# A helical minibinder on the surface of CbpM

The surface covered by this binder is a long, mostly helical stretch of the chaperone modulatory protein CbpM from Oxalobacteraceae. It begins at a methionine beside a short loop, continues along a leucine-rich strip bordered by charged side chains, and ends at a phenylalanine and a histidine. The binder, 66 residues long, lays two helices against it. All structures and changes in binding described here are computed predictions, not measurements.

Target sequence: MTDTAIHSPIHSQLIDDDITLSMTELCHCCGMSHDTIEAWVFEGVLQPQGEQPQEWRFSGPMLRRARLAQQLAQEMEVNPPGIALALDLLERIDALQAELTRVSHFHARF

Starting binder: SRRDTFAALKARTEAQVQALLDRIDRVLNHGPPLHGKHRSFLEDYVRRLREAARPLIQEYEELIAQ

A model of the two together, with the target as the first chain:
Amino acid sequence: MTDTAIHSPIHSQLIDDDITLSMTELCHCCGMSHDTIEAWVFEGVLQPQGEQPQEWRFSGPMLRRARLAQQLAQEMEVNPPGIALALDLLERIDALQAELTRVSHFHARF
Amino acid sequence: SRRDTFAALKARTEAQVQALLDRIDRVLNHGPPLHGKHRSFLEDYVRRLREAARPLIQEYEELIAQ
């Protein structure tokens, strides 16, 4: 879950959920090659909008996923299918923890 | 009813967690040998999954009992 607060009076940076990056912008943000991003899309590590690489758009959450994937690739020495699996596993724990927070706040009020 | 809703959420969570544990068990115990880092990651993940799920299941049980 991303922060929803406005952090400063910067006129252009109020985020709704639809900030998107091109493949070139994602490469620059993460220090990755186009070939790596294409391989990761093929293997399901990243899931952009668009049908062709020049049309791909990557959301803000996808940028976070790309950075975590990069860390896993470096630290765990896993191939892209392994990265995709590890990301899905970690997201499952995050989902359970988020659900617990929601249910606990509901329960505490009654 | 609210009780039925929480019972359904509990059952769904239990089923999802068990299915994931079964998939991981197959990888750990019924598949090709794993690199040590990968085995360690999965073993630690199983522990973390159980620790994350347990308090959520417990909250649902308390809400069902109300």

Below, residues numbered up to 66 belong to the binder, and those from 72 upward to the target. Each mutant is built on the best design so far and compared with it, and its replacements are kept only if it ranks better.

## The leucine strip and its borders

The first mutant is I24A/K37M/Y45L. In the starting binder, I24 rests on target L89, K37 forms a salt bridge with E77, and Y45 lies against L89 and I93, with a hydrogen bond to the L89 backbone. The mutant is predicted to bind more tightly, and all three replacements are carried forward. L45 sits among A86, L89 and L90, A24 meets L85, and M37 only grazes M76. Binder R23, V27 and H38 also gain contacts. Smaller side chains may let the helices settle onto the nonpolar strip, although no single replacement can be credited.

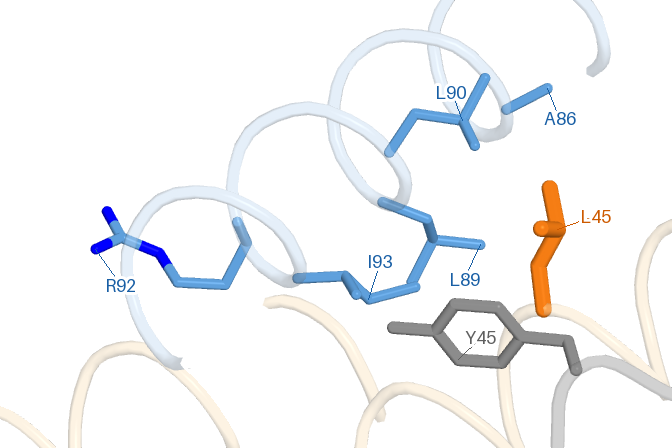
Y45L beside target A86, L89, L90 and I93, with the old side chain gray, the new one orange and target residues blue. Here and below, any dashes link polar atoms that lie close in one sampled model; the text goes by what most predictions agree on, which may be fewer bonds.

V17D/L49F alters a valine at the fringe of target L96 and a leucine lying on L89, R92 and I93. Computed binding hardly moves. D17 pairs with R92 and F49 extends to L96, but contacts lost elsewhere, including that of binder L56 with L96, may offset these gains.

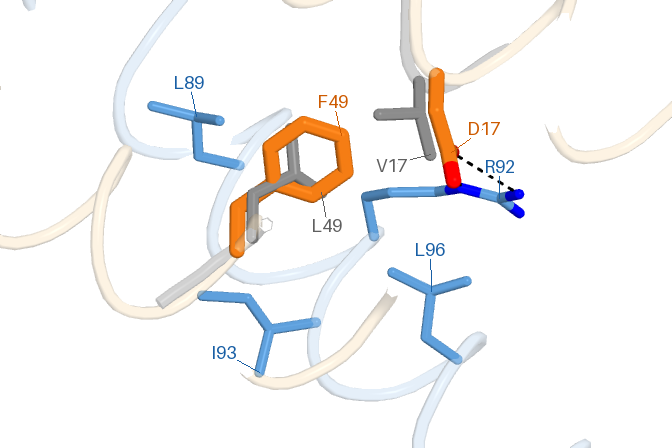
L49F and V17D with target L89, R92, I93 and L96.

In R23E/A52G, the outgoing arginine forms a salt bridge with target D88, touches L85 and hydrogen-bonds to the A84 backbone, while the alanine rests on L96. This mutant ranks about the same. Both new residues make only glancing contact, which suggests that the polar links of R23 add little net benefit.

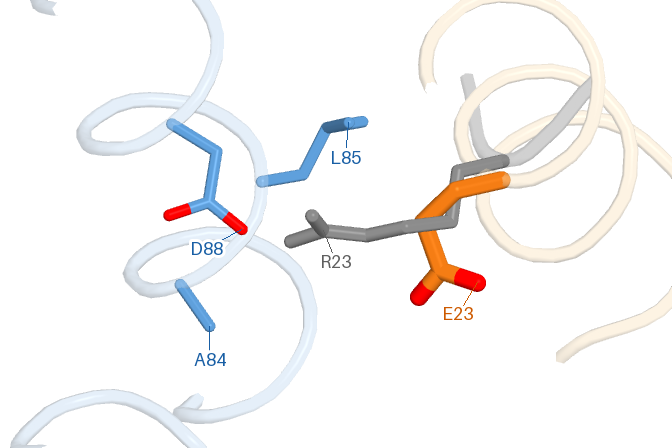
R23E with target A84, L85 and D88.

## The loop and the helix beyond it

H38E/A53S/E59V spans the site. H38 lies against target M76, E77 and V78 and bonds to the M76 backbone, A53 skims L96, and E59 touches V103 and hydrogen-bonds to S104 and H107. Predicted binding is essentially unchanged. E38 keeps the same neighbours, S53 stays marginal, and V59 meets V103 and H107. The lost hydrogen bonds seem dispensable, perhaps because water can satisfy the same groups.

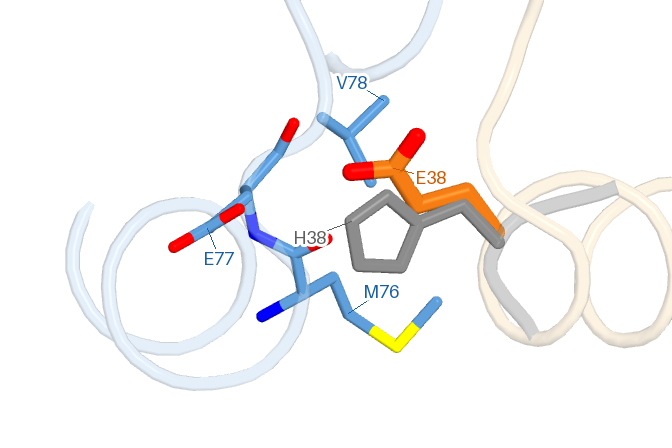
H38E with target M76, E77 and V78.

L34Y/V46A/L49Y replaces L34 and V46, which scarcely reach target N79 and L89 respectively, along with L49 on L89, R92 and I93. The ranking stays level. Y34 nestles against V78, N79 and G82 with new hydrogen bonds, Y49 adds L96, and A46 remains peripheral. However, binder Q16 lets go of R92 and R23 loses its packing against D88, so gains and losses may cancel.

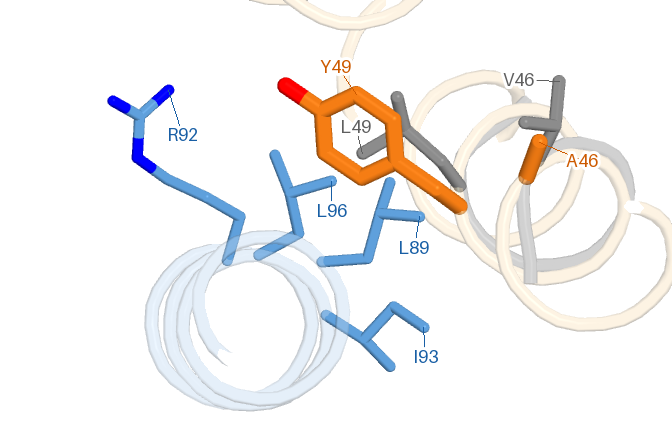
L49Y and V46A with target L89, R92, I93 and L96.

## Nonpolar patches and their rims

R48Q/L56K changes an arginine at the edge of target L90 and I93, and a leucine seated among L96, E99, L100 and V103. It is predicted to bind more weakly. Q48 meets I93, but K56 no longer touches V103, and neither does binder Y60, while E59 and E62 lose links to H107. A charged tip probably suits this largely nonpolar patch less well than leucine's branched end.

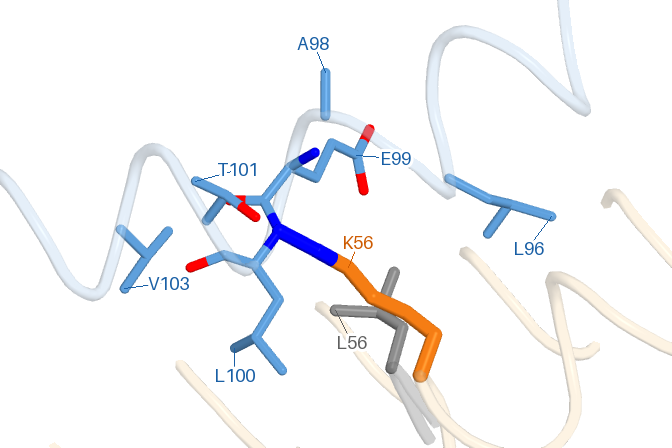
L56K with target L96, E99, L100 and V103.

In F41W/R48Y, the original phenylalanine leans on target L72 and M76, and R48 is again the marginal neighbour of L90 and I93. Computed binding holds steady. W41 keeps L72 and trades M76 for A86, while Y48 only brushes I93. The patch apparently has room for a larger aromatic ring.

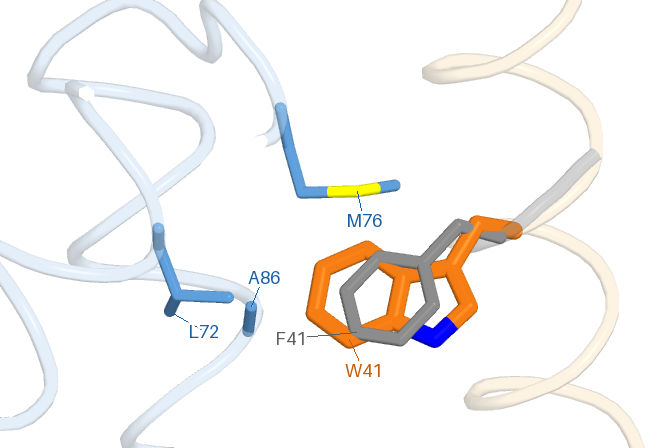
F41W with target L72, M76 and A86.

A52F/L56Y puts rings in place of the alanine on target L96 and the leucine spanning L96, E99, L100 and V103. The mutant ranks far worse. F52 reaches I93, L96 and Q97, but Y56 holds only L96 and E99, and binder E59 loses its bond to S104. Losing the grip of position 56 on L100 and V103 is a plausible cause, as is crowding between rings one helical turn apart.

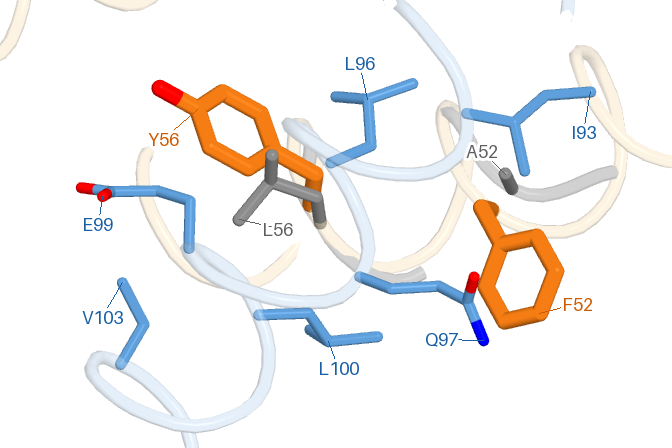
L56Y and A52F with target I93, L96, Q97, E99, L100 and V103.

Q16R/H38E/P55A replaces the glutamine hydrogen-bonded to target R92, the histidine against M76, E77 and V78, and a proline on L100. There is no clear change in predicted binding. R16 lies against R92 despite their like charges, E38 touches V78 and bonds to the N79 backbone, and A55 nearly loses L100. These positions appear forgiving.

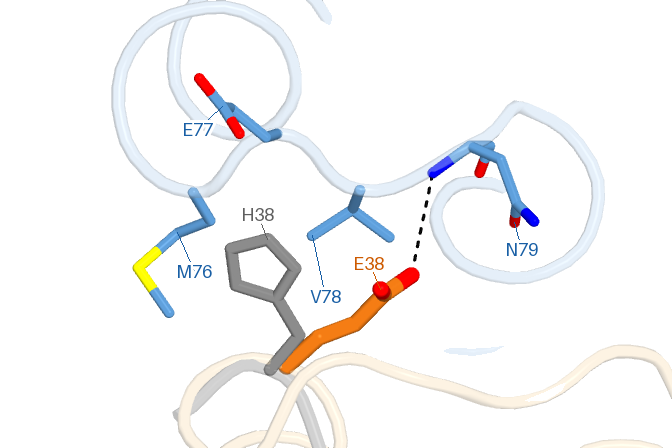
H38E with target M76, E77, V78 and N79.

R23A/L56R/E62W exchanges the salt-bridge partner of target D88, the leucine on the patch from L96 to V103, and a glutamate resting on H107. Computed binding goes down. A23 only skims L85, W62 finds no lasting partner, and R56 contacts L96 alone. Binder E59 also loses its hydrogen bonds, and Y60 leaves V103. Since R23 has already been replaced without evident cost, suspicion falls mainly on position 56.

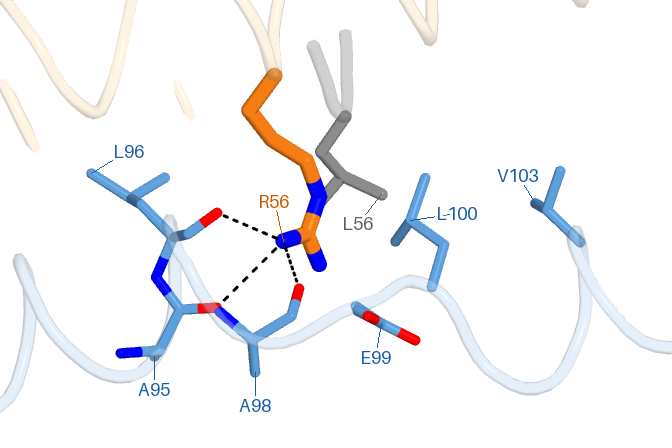
L56R with target L96, E99, L100 and V103.

## Around target D88 and the loop

D4E/R23Q combines a position that has no stable target contact with the arginine on A84, L85 and D88. It ranks alongside the best design so far. E4 remains free, Q23 keeps only L85, and binder V27 picks up P81. Again the salt bridge looks optional.

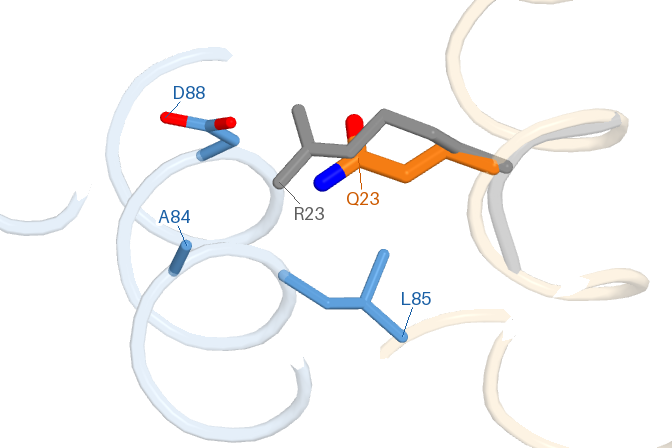
R23Q with target A84, L85 and D88.

In L34R/H38G, the leucine, in a binder loop, just reaches target N79, while the histidine covers M76, E77 and V78 and bonds to the M76 backbone. The pair is predicted to improve binding, and this mutant becomes the best design so far. R34 has no persistent target contact, and G38 merely grazes M76 and V78, so the contacts do not explain the gain. An effect on the binder's own conformation is one possibility.

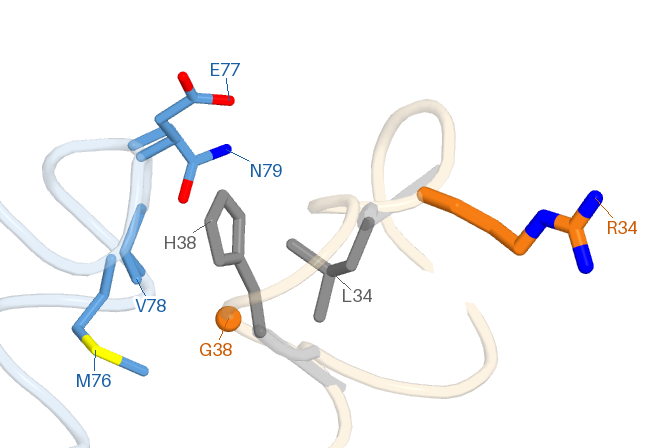
H38G and L34R with target M76, E77, V78 and N79.

## The face from target L85 to R92

Q16L/A24R/L42M changes the hydrogen-bond partner of target R92, the alanine against L85, and a leucine on L85 and A86. Computed binding falls steeply. The mutant cannot be placed reliably on the target, so its contacts are unknown. A long, charged arginine may not fit where alanine meets L85, but the other replacements could also contribute.

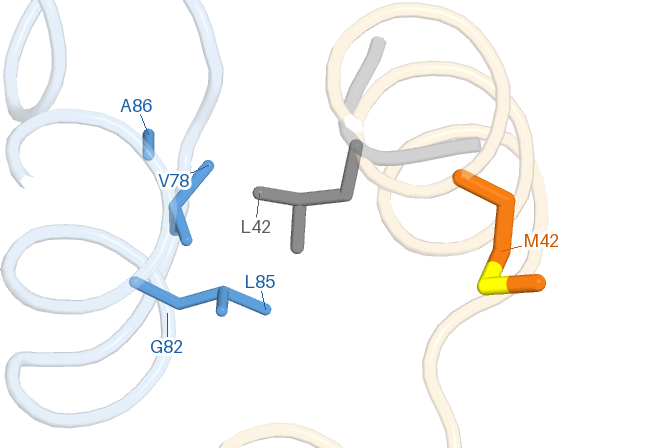
L42M, overlaid on the parent design's pose, with target V78, G82, L85 and A86.

R2H/Q16E/R23K replaces residues that engage target F106, R92 and the D88 region, respectively. Predicted binding stays much as it is. H2 still touches F106, E16 forms a salt bridge with R92, and K23 retains L85 and the bridge to D88. Each new side chain seems to do roughly the job of the old one.

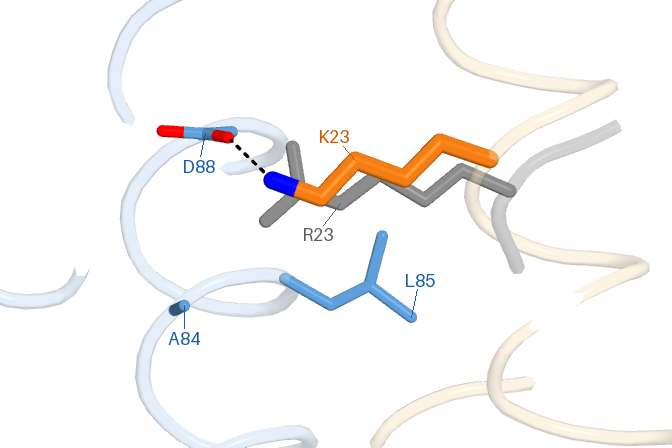
R23K with target A84, L85 and D88.

In L20P/E59D, the leucine lies across target L89 and R92, and the glutamate reaches V103, S104 and H107. These replacements are predicted to impair binding. P20 keeps only R92, the shorter D59 loses the hydrogen bonds, and binder Q16 and R23 lose theirs to R92 and A84. Proline lacks a backbone amide hydrogen and may distort the first helix. It is the likelier cause, given that a mutant containing E59V holds its rank.

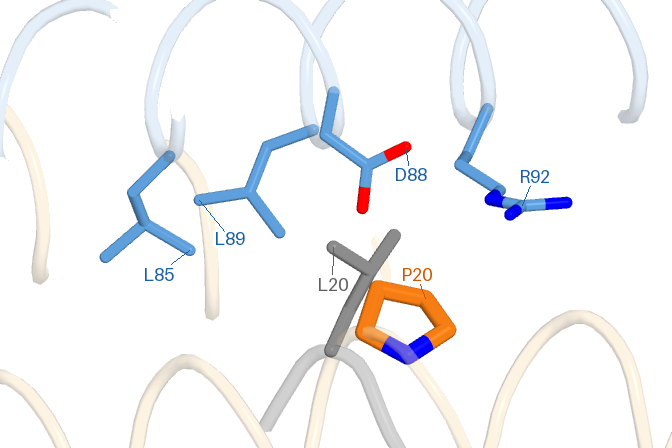
L20P with target L85, D88, L89 and R92.

## From target L72 and M76 along the strip

F6M/Q16E/F41I alters the ring on target F106, the glutamine at R92, and the ring on L72 and M76. The mutant ranks worse. M6 makes no lasting contact, E16 pairs with R92, and I41 touches M76 but not L72. Because Q16E is tolerated in another combination, the loss of one or both rings probably accounts for the decline.

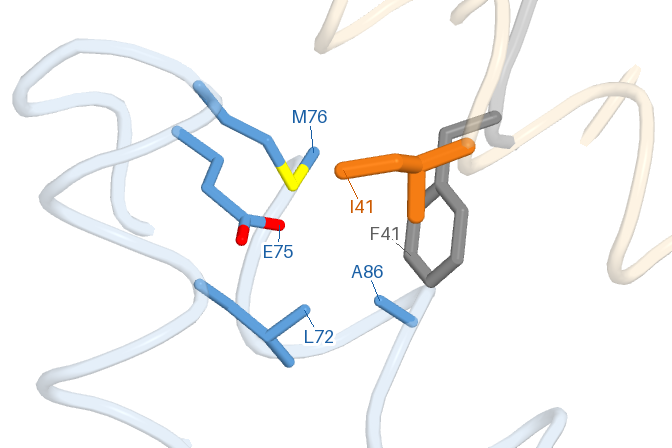
F41I with target L72, E75, M76 and A86.

R23A/F41R/A53L replaces the arginine paired with target D88, the phenylalanine on L72 and M76, and the alanine bordering L96. Much weaker binding is predicted. No dependable arrangement of the complex emerges, so any explanation is tentative. Putting a charge against L72 and M76 may be costly, and the added bulk at position 53 could also interfere.

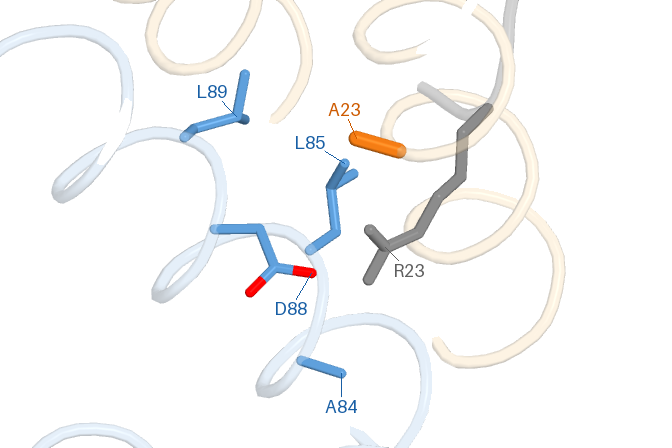
R23A, overlaid on the parent design's pose, with target A84, L85, D88 and L89.

F41V/L42H changes adjacent residues, the first on target L72 and M76 and the second on L85 and A86. Computed binding drops. V41 falls short of L72, while H42 keeps L85 and A86 and adds a hydrogen bond to the G82 backbone. That bond may not repay the lost ring and the cost of placing a polar group on a nonpolar surface.

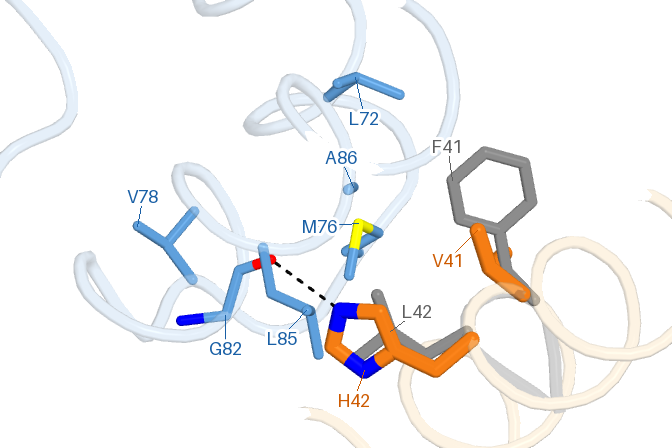
L42H and F41V with target L72, M76, G82, L85 and A86.

Q16E/R48Y/A52Y involves the glutamine bonded to target R92, the arginine skirting L90 and I93, and the alanine on L96. The ranking is practically unaltered. E16 bridges to R92, Y48 remains marginal, and Y52 spreads over I93, L96 and Q97. A ring can thus fit at position 52, which suggests that the large loss with A52F/L56Y stems from L56Y or from the combination.

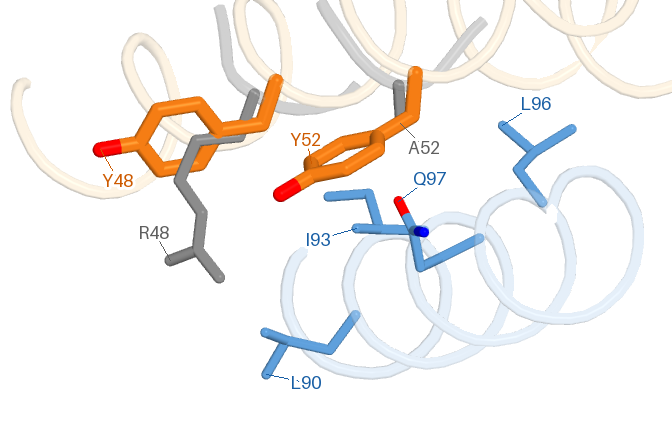
A52Y and R48Y with target L90, I93, L96 and Q97.

## The interface as a whole

The best design overall carries I24A/L34R/K37M/H38G/Y45L. It ranks far better than the starting binder, and its interface is predicted with confidence.

Final binder: SRRDTFAALKARTEAQVQALLDRADRVLNHGPPRHGMGRSFLEDLVRRLREAARPLIQEYEELIAQ

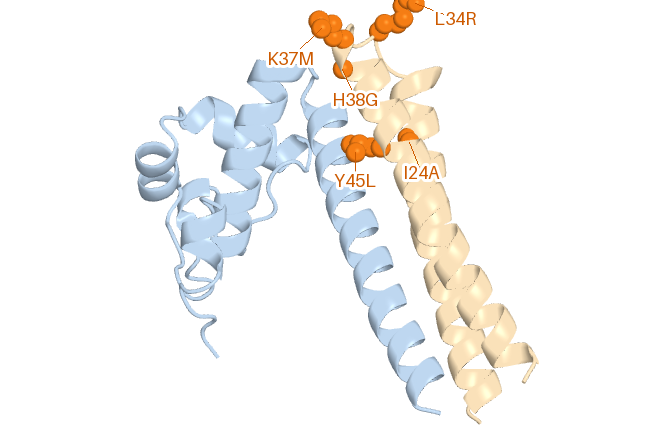
The final complex, with the target pale blue, the binder pale orange, and side chains that differ from the start shown as orange spheres.

The predictions favor a continuous nonpolar face matched in size to the target's strip. Binder L20, A24, V27, L42, L45 and L49 cover the region from target L85 to I93. On either side, the preferred residues are an aromatic at position 41, long enough to reach L72, and a leucine at 56, spanning L96, L100 and V103. Every mutant lacking either ranks worse, though each also carries other replacements. Binder F6 and L63 extend the face to target F106.

The borders allow more freedom. Positions 16, 23, 48 and 59 accept varied side chains, position 38 can be as small as glycine, and mutants with a new salt bridge to target R92 show no computed gain. The predictions argue against charged or small side chains at 41, charged or aromatic ones at 56, and proline at 20. Less certainly, they also disfavor a bulky charge at 24 and a polar ring at 42.